Q: The target is a DinB family protein from Chloroflexota.

Target sequence: MNSKSKRSKRQNIVLPGLSDVPEIGRWLWALQDTRERTFEELEGLSDEVLNWQPSPKESSIGALLYHIAYIEADWLFIEVLERPIPQEVEAQFGQGVRDDNGQLVQVGEQSLQANLNRLSQIRERLITVFQEMSLEEFRRPRSFEYYDVTPEWVLHHLMQHEAEHRSQIGAMRAKAGTETSRF

Starting binder: MKRKMTKEDIKKRVRRNGAVNPEELYEDFFGEELEAESKEEYIDAIHARIDAMSEEELDELMLEVGLLIFR

Co-folded model of the target and the binder:
């Protein structure tokens, strides 16, 4: 849609430089654009809607945000860096992400801002790692017992993963608005 | 060098990745639908089937499903 003064200004959709390695920069831009759209989807979200579950079998928006951050940390540290998630990163997922029996601690009621901060802190780490990476390392397969994966594929996957959940978040927000009757 | 993946490693990833849509994850893993009442019931069922597998059965499963469980 052109603006009211359509001859005065055109929108340029361009790829900003996010790495000295163009191939890496393009994927980092894709992740950044995806994250910006996620944050736009969350604008004005109340804590009531954030924590609302459509049914016992479905996750809340807060649980989805927690999951997006955790999956990003998994892929960054385990697959790309080939090491366990560092303790200081695990701590961002609450007091110990596992109980004494090794089970995941239930996602508590956290504020929207706490969720956004966690997402941003993991993303800062990811961007730093990839900005320091050569093209050769970006495309070198990491080998696991059942699969090989490149850091390039990981960025593709994380972008798709978040975009799918953002669509889910949008649908849940719309449904919660009609059912919670809060305006 | 390939990194070994134990049953516990796989179950950890199942819980992390399946927490959002575990019903779909169960079907992706086993090609079967399961009727359950909660996310935890689906995750427990996946874990139980993994625990019951021999090493050979687990290897065959993991090579078949590939990266599916690590989305």
């Amino acid at each position: 849609m052109n603006s009211k003064s359509k001859r005065s200004k055109r929108q340029n959709i361009v790829l900003p430089g996010l790495s000295d390695v163009p191939e890496i920069g393009r994927w980092l831009w894709a992740l950044q654009d995806t994250r910006e759209r996620t944050f736009e989807e969350l604008e004005g979200l109340s804590d009531e809607v954030l924590n609302w579950q459509p049914s016992p079998k479905e996750s809340s928006i807060g649980a989805l945000l927690y999951h997006i951050a955790y999956i990003e940390a998994d892929w960054l540290f385990i697959e790309v860096l080939e090491r366990p998630i560092p303790q200081e990163v695990e701590a961002q997922f609450g007091q110990g992400v596992r109980d004494d029996n090794g089970q995941l601690v239930q996602v508590g009621e956290q504020s929207l801002q706490a969720n956004l901060n966690r997402l941003s802190q993991i993303r800062e780490r990811l961007i730093t790692v990839f900005q320091e990476m050569s093209l050769e390392e970006f495309r070198r397969p990491r080998s696991f017992e059942y699969y090989d994966v490149t850091p390039e594929w990981v960025l593709h996957h994380l972008m798709q993963h978040e975009a799918e959940h953002r669509s889910q978040i949008g649908a849940m927000r719309a449904k919660a608005g009609t059912e919670t009757s809060r305006f | 060098m390939k990194r070994k993946m134990t049953k516990e490693d796989i179950k950890k990833r199942v819980r992390r990745n399946g927490a959002v849509n575990p019903e779909e994850l169960y079907e992706d893993f086993f090609g079967e639908e399961l009727e359950a009442e909660s996310k935890e019931e689906y995750i427990d069922a996946i874990h139980a089937r993994i625990d019951a597998m021999s090493e050979e059965e687990l290897d065959e499963l993991m090579l078949e499903v590939g990266l599916l469980i690590f989305r």

A: Every structure and every effect on binding described here comes from computation, not from experiment.

Q: Is the binder predicted to bind better or worse after R71Q?

A: Neither, it should be similar. Arg71, the binder's last residue, rests against the target's His157 and hydrogen-bonds to it through its backbone. With glutamine, the backbone bonds to the target's His67 instead, so the positive side chain appears dispensable. The starting binder remains the working design.

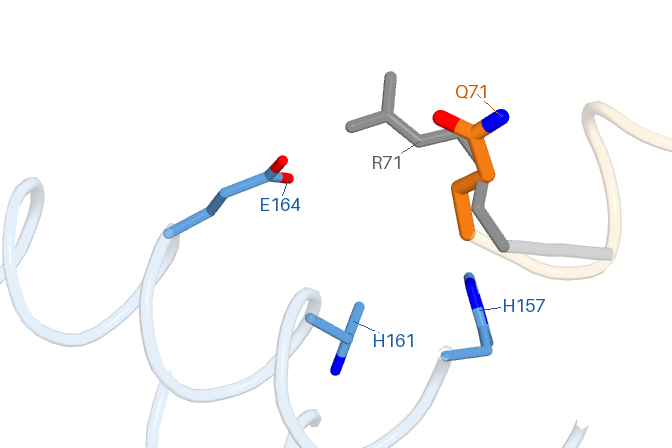
R71Q near the target's His157, His161 and Glu164, with the old side chain gray, the new one orange and target residues blue. These views use one predicted model apiece and draw its polar contacts as dashes; the description keeps to bonds found in a majority of the models.

Q: For the E40Q variant, which way does predicted binding move?

A: In neither direction. Glu40, in the binder's third helix, only grazes the target's Gln106, while the uncharged glutamine lies against the target's Val105. Trading one peripheral contact for another seems to matter little, and the mutation is left out.

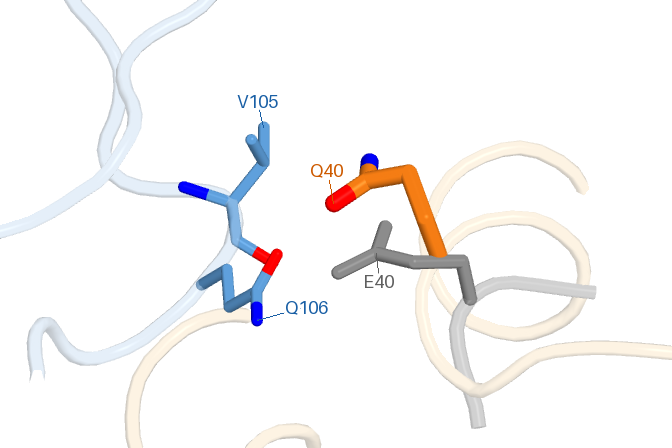
E40Q beside the target's Val105 and Gln106.

Q: Can you tell me whether R13A with V20L improves or worsens modelled binding?

A: It worsens it, and the pair is dropped. Both sit in the binder's first helix, where Arg13 forms salt bridges with the target's Asp74 and Glu79, and Val20 nestles against its Leu64, His67 and His165. The variant cannot be placed reliably on the target. Alanine cannot make those bridges and leucine may crowd the valine's site, but either mutation could be responsible.

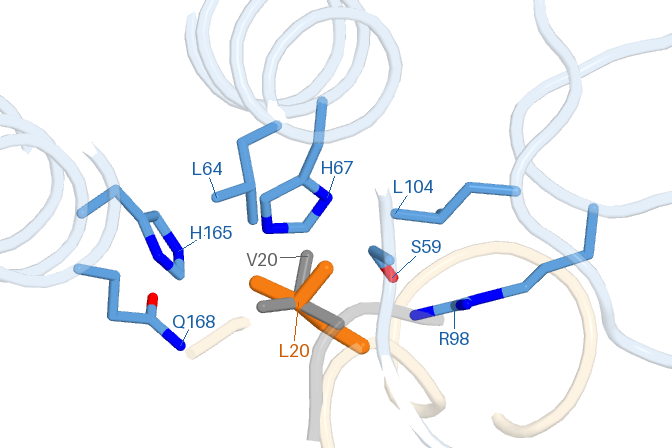
V20L among target residues including Leu64, His67 and His165.

Q: Does predicted binding survive A19I intact?

A: Yes, and it improves. Ala19, in the binder's first helix, offers just a backbone hydrogen bond to the target's Ser59. Isoleucine keeps that bond and reaches the target's Tyr66, probably covering aromatic surface that a methyl group leaves exposed. Elsewhere, the binder's Met5 and Leu67 gain contact with the target's Tyr147 and Trp75, respectively. A19I enters the working design.

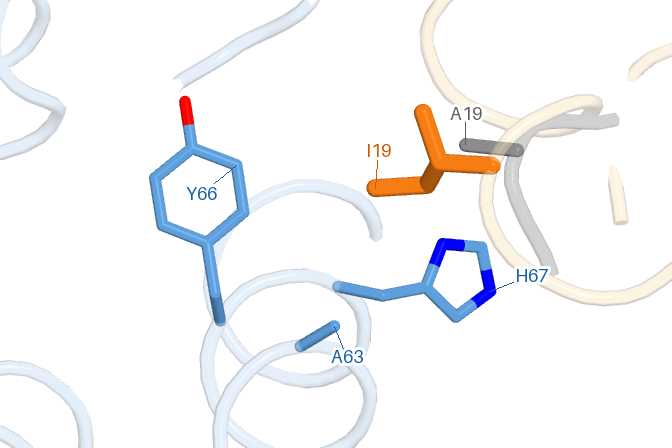
A19I with the target's Ala63, Tyr66 and His67.

Q: Does E35W help or hurt in the predictions?

A: It hurts, and is discarded. Glu35, in a binder loop, merely brushes the target's Lys57, and the much larger tryptophan does no more. Farther off, the binder's Arg3 and Phe70 lose hydrogen bonds to the target's Glu82 and Trp75. The local contacts do not explain the decline.

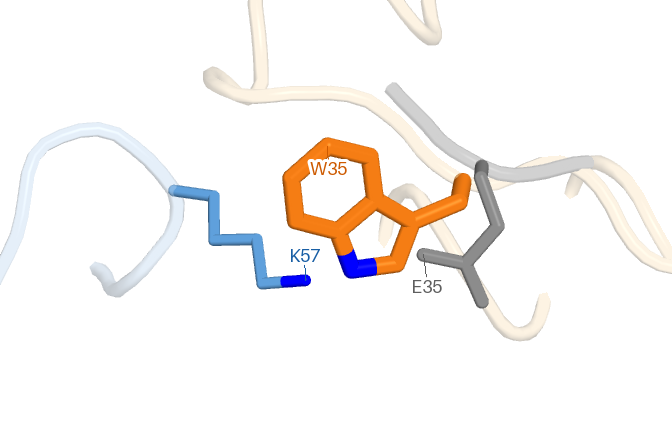
E35W near the target's Lys57.

Q: Does the variant with E35Q and R71Q lose predicted affinity?

A: No, it gains affinity, and both mutations are carried forward. The binder's Gln35 gives up the faint contact with the target's Lys57. At the binder's tip, Arg71 only skims the target in the working design, whereas Gln71 settles against the target's His161 and makes backbone hydrogen bonds to its Trp75 and His157. A smaller, neutral residue may fit better there. However, R71Q alone was neutral before A19I and E35Q is untested alone, so neither can take the credit.

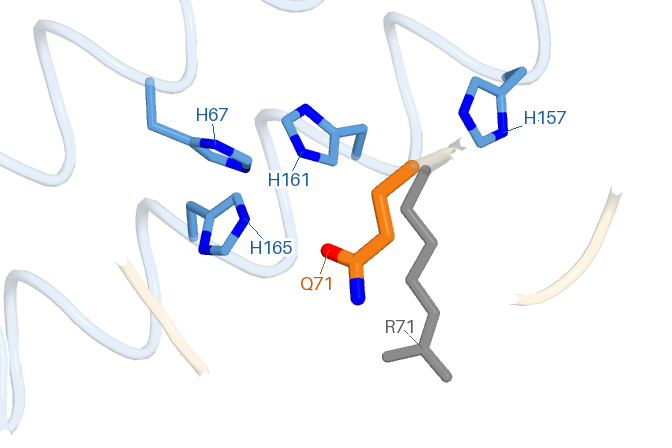
R71Q with the target's His67, His157, His161 and His165.

Q: Would K39L be expected to make the binder bind better or worse?

A: Worse, apparently. Lys39, in the binder's third helix, lightly touches the target's Gln53 and its loop from Pro56 to Ser59. Leucine lies closer, against Lys57 and Glu58, with a backbone hydrogen bond to Pro56. Meanwhile, the binder's Leu67 loses the target's Trp153. The cause is unclear, but added local contact evidently does not guarantee a gain. Lys39 stays.

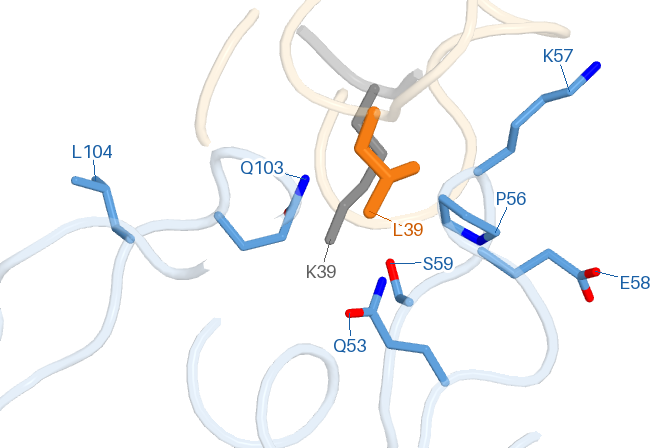
K39L beside the target's loop from Pro56 to Ser59.

Q: What direction does modelled binding take with R15H?

A: Downward, so Arg15 is retained. This residue of the binder's first helix leans on the target's Val97. Histidine keeps that contact, adds the target's Leu104 and Val105, and hydrogen-bonds to the Val105 backbone. But the binder's Arg3 and Met5 lose their backbone bonds to the target's Ser143 and Glu145, a distant loss that may outweigh the local gain.

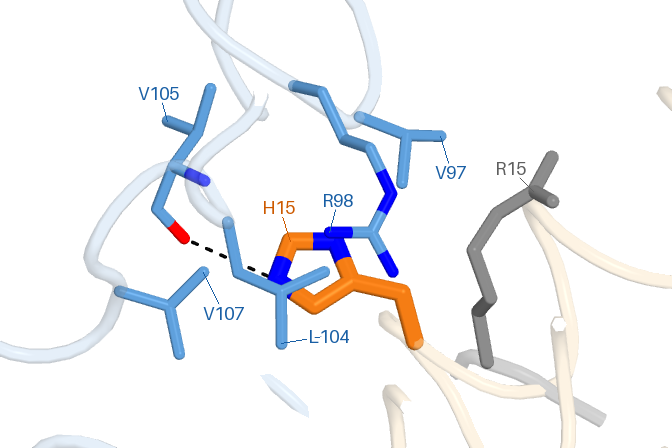
R15H with the target's Val97, Leu104 and Val105.

Q: Is Y42N predicted to improve or worsen binding?

A: It worsens it greatly, and is rejected. Tyr42, in the binder's third helix, lies against the target's Lys57, and an aromatic ring suits lysine's long carbon chain and positive tip. The short asparagine makes no lasting contact with the target. The binder's Met5 also loses the target's Tyr147, and its Leu67 loses Trp153, suggesting that the tyrosine helps position the whole binder.

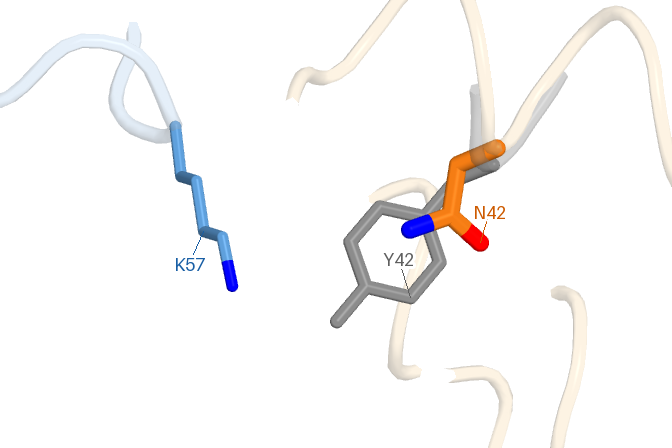
Y42N near the target's Lys57.

Q: Does expected binding survive R3K together with M5L?

A: No, it weakens sharply, and neither is kept. In the binder's N-terminal loop, Lys3 preserves Arg3's backbone bonds to the target's Ser143 and Glu145 but loses its salt bridge with Glu82. The binder's Met5 touches the target's Phe144, Tyr146 and Tyr147, with a backbone bond to Glu145, while Leu5 only grazes Ile78 and Tyr147. Leucine's shorter, branched shape may fit this aromatic patch poorly, though the two mutations' effects cannot be separated.

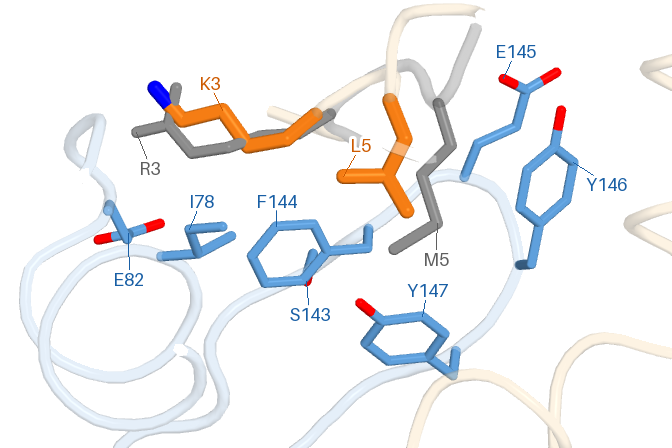
R3K and M5L with the target's Ile78, Glu82 and Ser143 to Tyr147.

Q: Do E37Q and L67F together help or hurt predicted binding?

A: They hurt badly, and are set aside. The binder's loop residue Glu37 has only glancing contact with the target's Pro56 and Lys57, which glutamine loses. Leu67, in the binder's fourth helix, fits against the target's Tyr147 and Trp153, where phenylalanine finds no stable hold. The binder's Ile19 also parts from the target's Tyr66. A ring too bulky for the site is plausible, but E37Q may contribute.

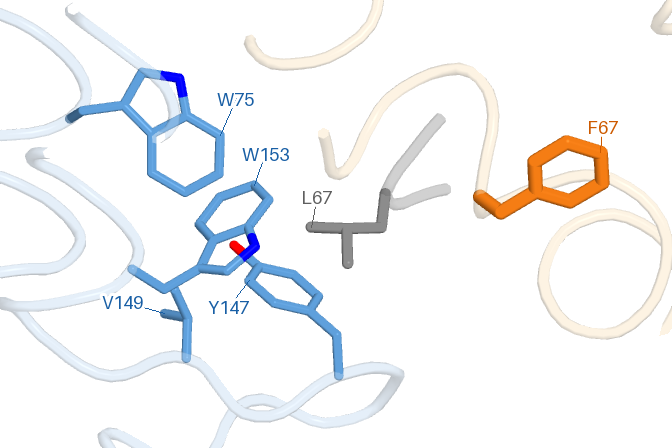
L67F among the target's Trp75, Tyr147, Val149 and Trp153.

Q: Does the M5F variant lose computed affinity?

A: No, it gains affinity, and M5F joins the working design. Like methionine, the binder's Phe5 contacts the target's Phe144, Tyr146 and Tyr147 and keeps the backbone bond to Glu145. The partners are unchanged, so the reason has to be inferred: a broad, rigid ring may fill this aromatic patch better than either methionine or leucine.

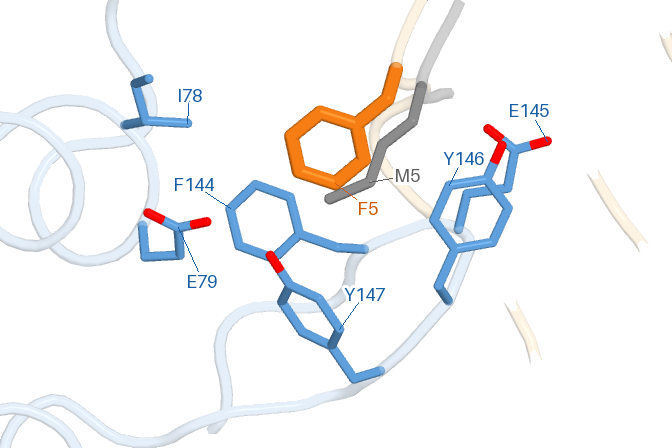
M5F with the target's Phe144, Glu145, Tyr146 and Tyr147.

Q: With the working design as it now stands, should binding be better or worse after E40Q?

A: Neither, it is predicted to be similar. The binder's Glu40 now rests on the target's Leu104. Glutamine also reaches Gln103 and hydrogen-bonds to the Leu104 backbone, as its amide allows. Such a bond may do little more than replace one to water, and Glu40 is kept.

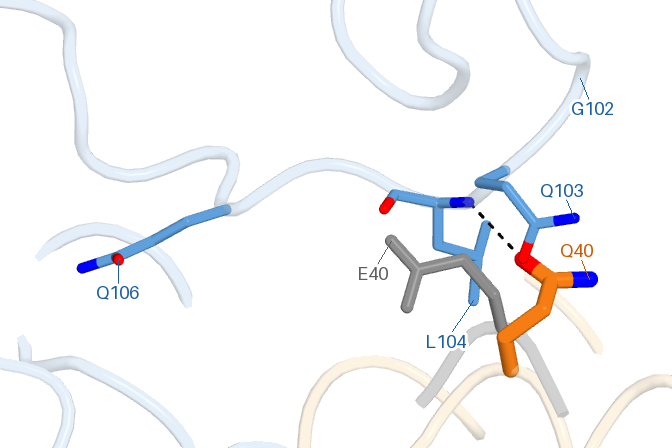
E40Q with the target's Gly102, Gln103, Leu104 and Gln106.

Q: For K39L combined with E40Q, which way does predicted binding go?

A: It holds level, and the working design is unchanged. The binder's Leu39 keeps lysine's contact with the target's Lys57 and adds a backbone bond to Pro56. The binder's Gln40 bonds to the backbones of the target's Gly102 and Leu104 and touches Gln103. These extra contacts with target loops seem to bring no net benefit.

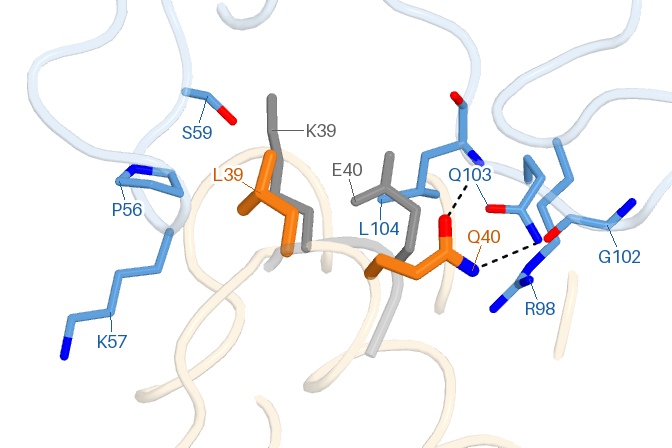
K39L and E40Q with the target's Pro56, Lys57, Gly102, Gln103 and Leu104.

Q: Can you tell me whether K39L alone now improves or worsens modelled binding?

A: Neither; it looks neutral and is not adopted. The binder's Leu39 again retains the target's Lys57, adding Glu58 and the backbone bond to Pro56. Much the same contacts accompanied a decline before M5F, so they cannot explain the difference, and the effect may depend on the rest of the binder.

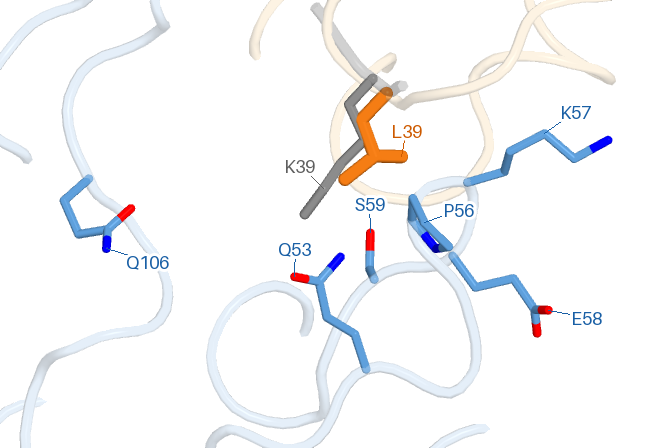
K39L with the target's Gln53, Pro56, Lys57, Glu58 and Ser59.

Q: Which design is best overall?

A: The one carrying M5F, A19I, E35Q and R71Q. It is predicted to bind far better than the starting binder, with a confidently modelled interface.

Final binder: MKRKFTKEDIKKRVRRNGIVNPEELYEDFFGEELQAESKEEYIDAIHARIDAMSEEELDELMLEVGLLIFQ

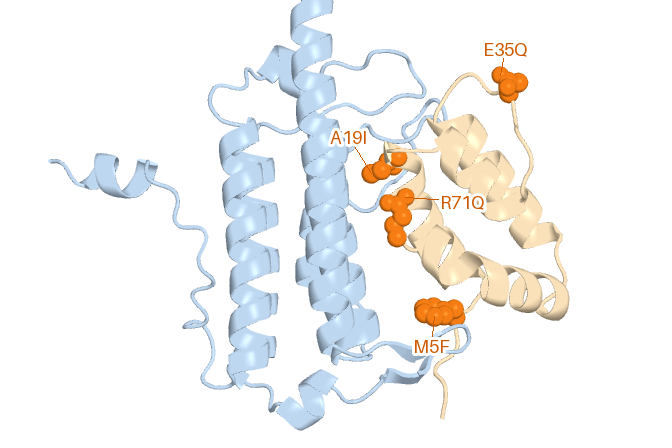
The whole final complex, with the target pale blue, the binder pale orange and side chains that differ from the start as orange spheres.

Q: What does this target want from a binder?

A: The predictions favor well-fitted hydrophobic side chains on its aromatic surfaces. The clearest cases are binder Phe5 against the target's Phe144, Tyr146 and Tyr147, and binder Ile19 against its Tyr66. The binder's Met62, Leu63, Leu67 and Phe70 extend that coverage over the target's Tyr146, Tyr147 and Trp75, while binder Val20 meets its Leu64 and His67.

On the polar side, the modelled interface pairs binder Arg13 and Arg16 with the target's acidic Asp74, Glu79 and Glu90. The binder's N-terminal backbone bonds to the target's Ser143 and Glu145, with Arg3 reaching Glu82. The predictions also favor tyrosine at binder position 42, against the target's Lys57, and glutamines at 35 and 71 as a pair.

They argue against asparagine at binder position 42, tryptophan at 35 and histidine at 15, and against the combinations R13A with V20L, R3K with M5L, and E37Q with L67F. Extra loop contacts from binder positions 39 and 40 bring no predicted gain.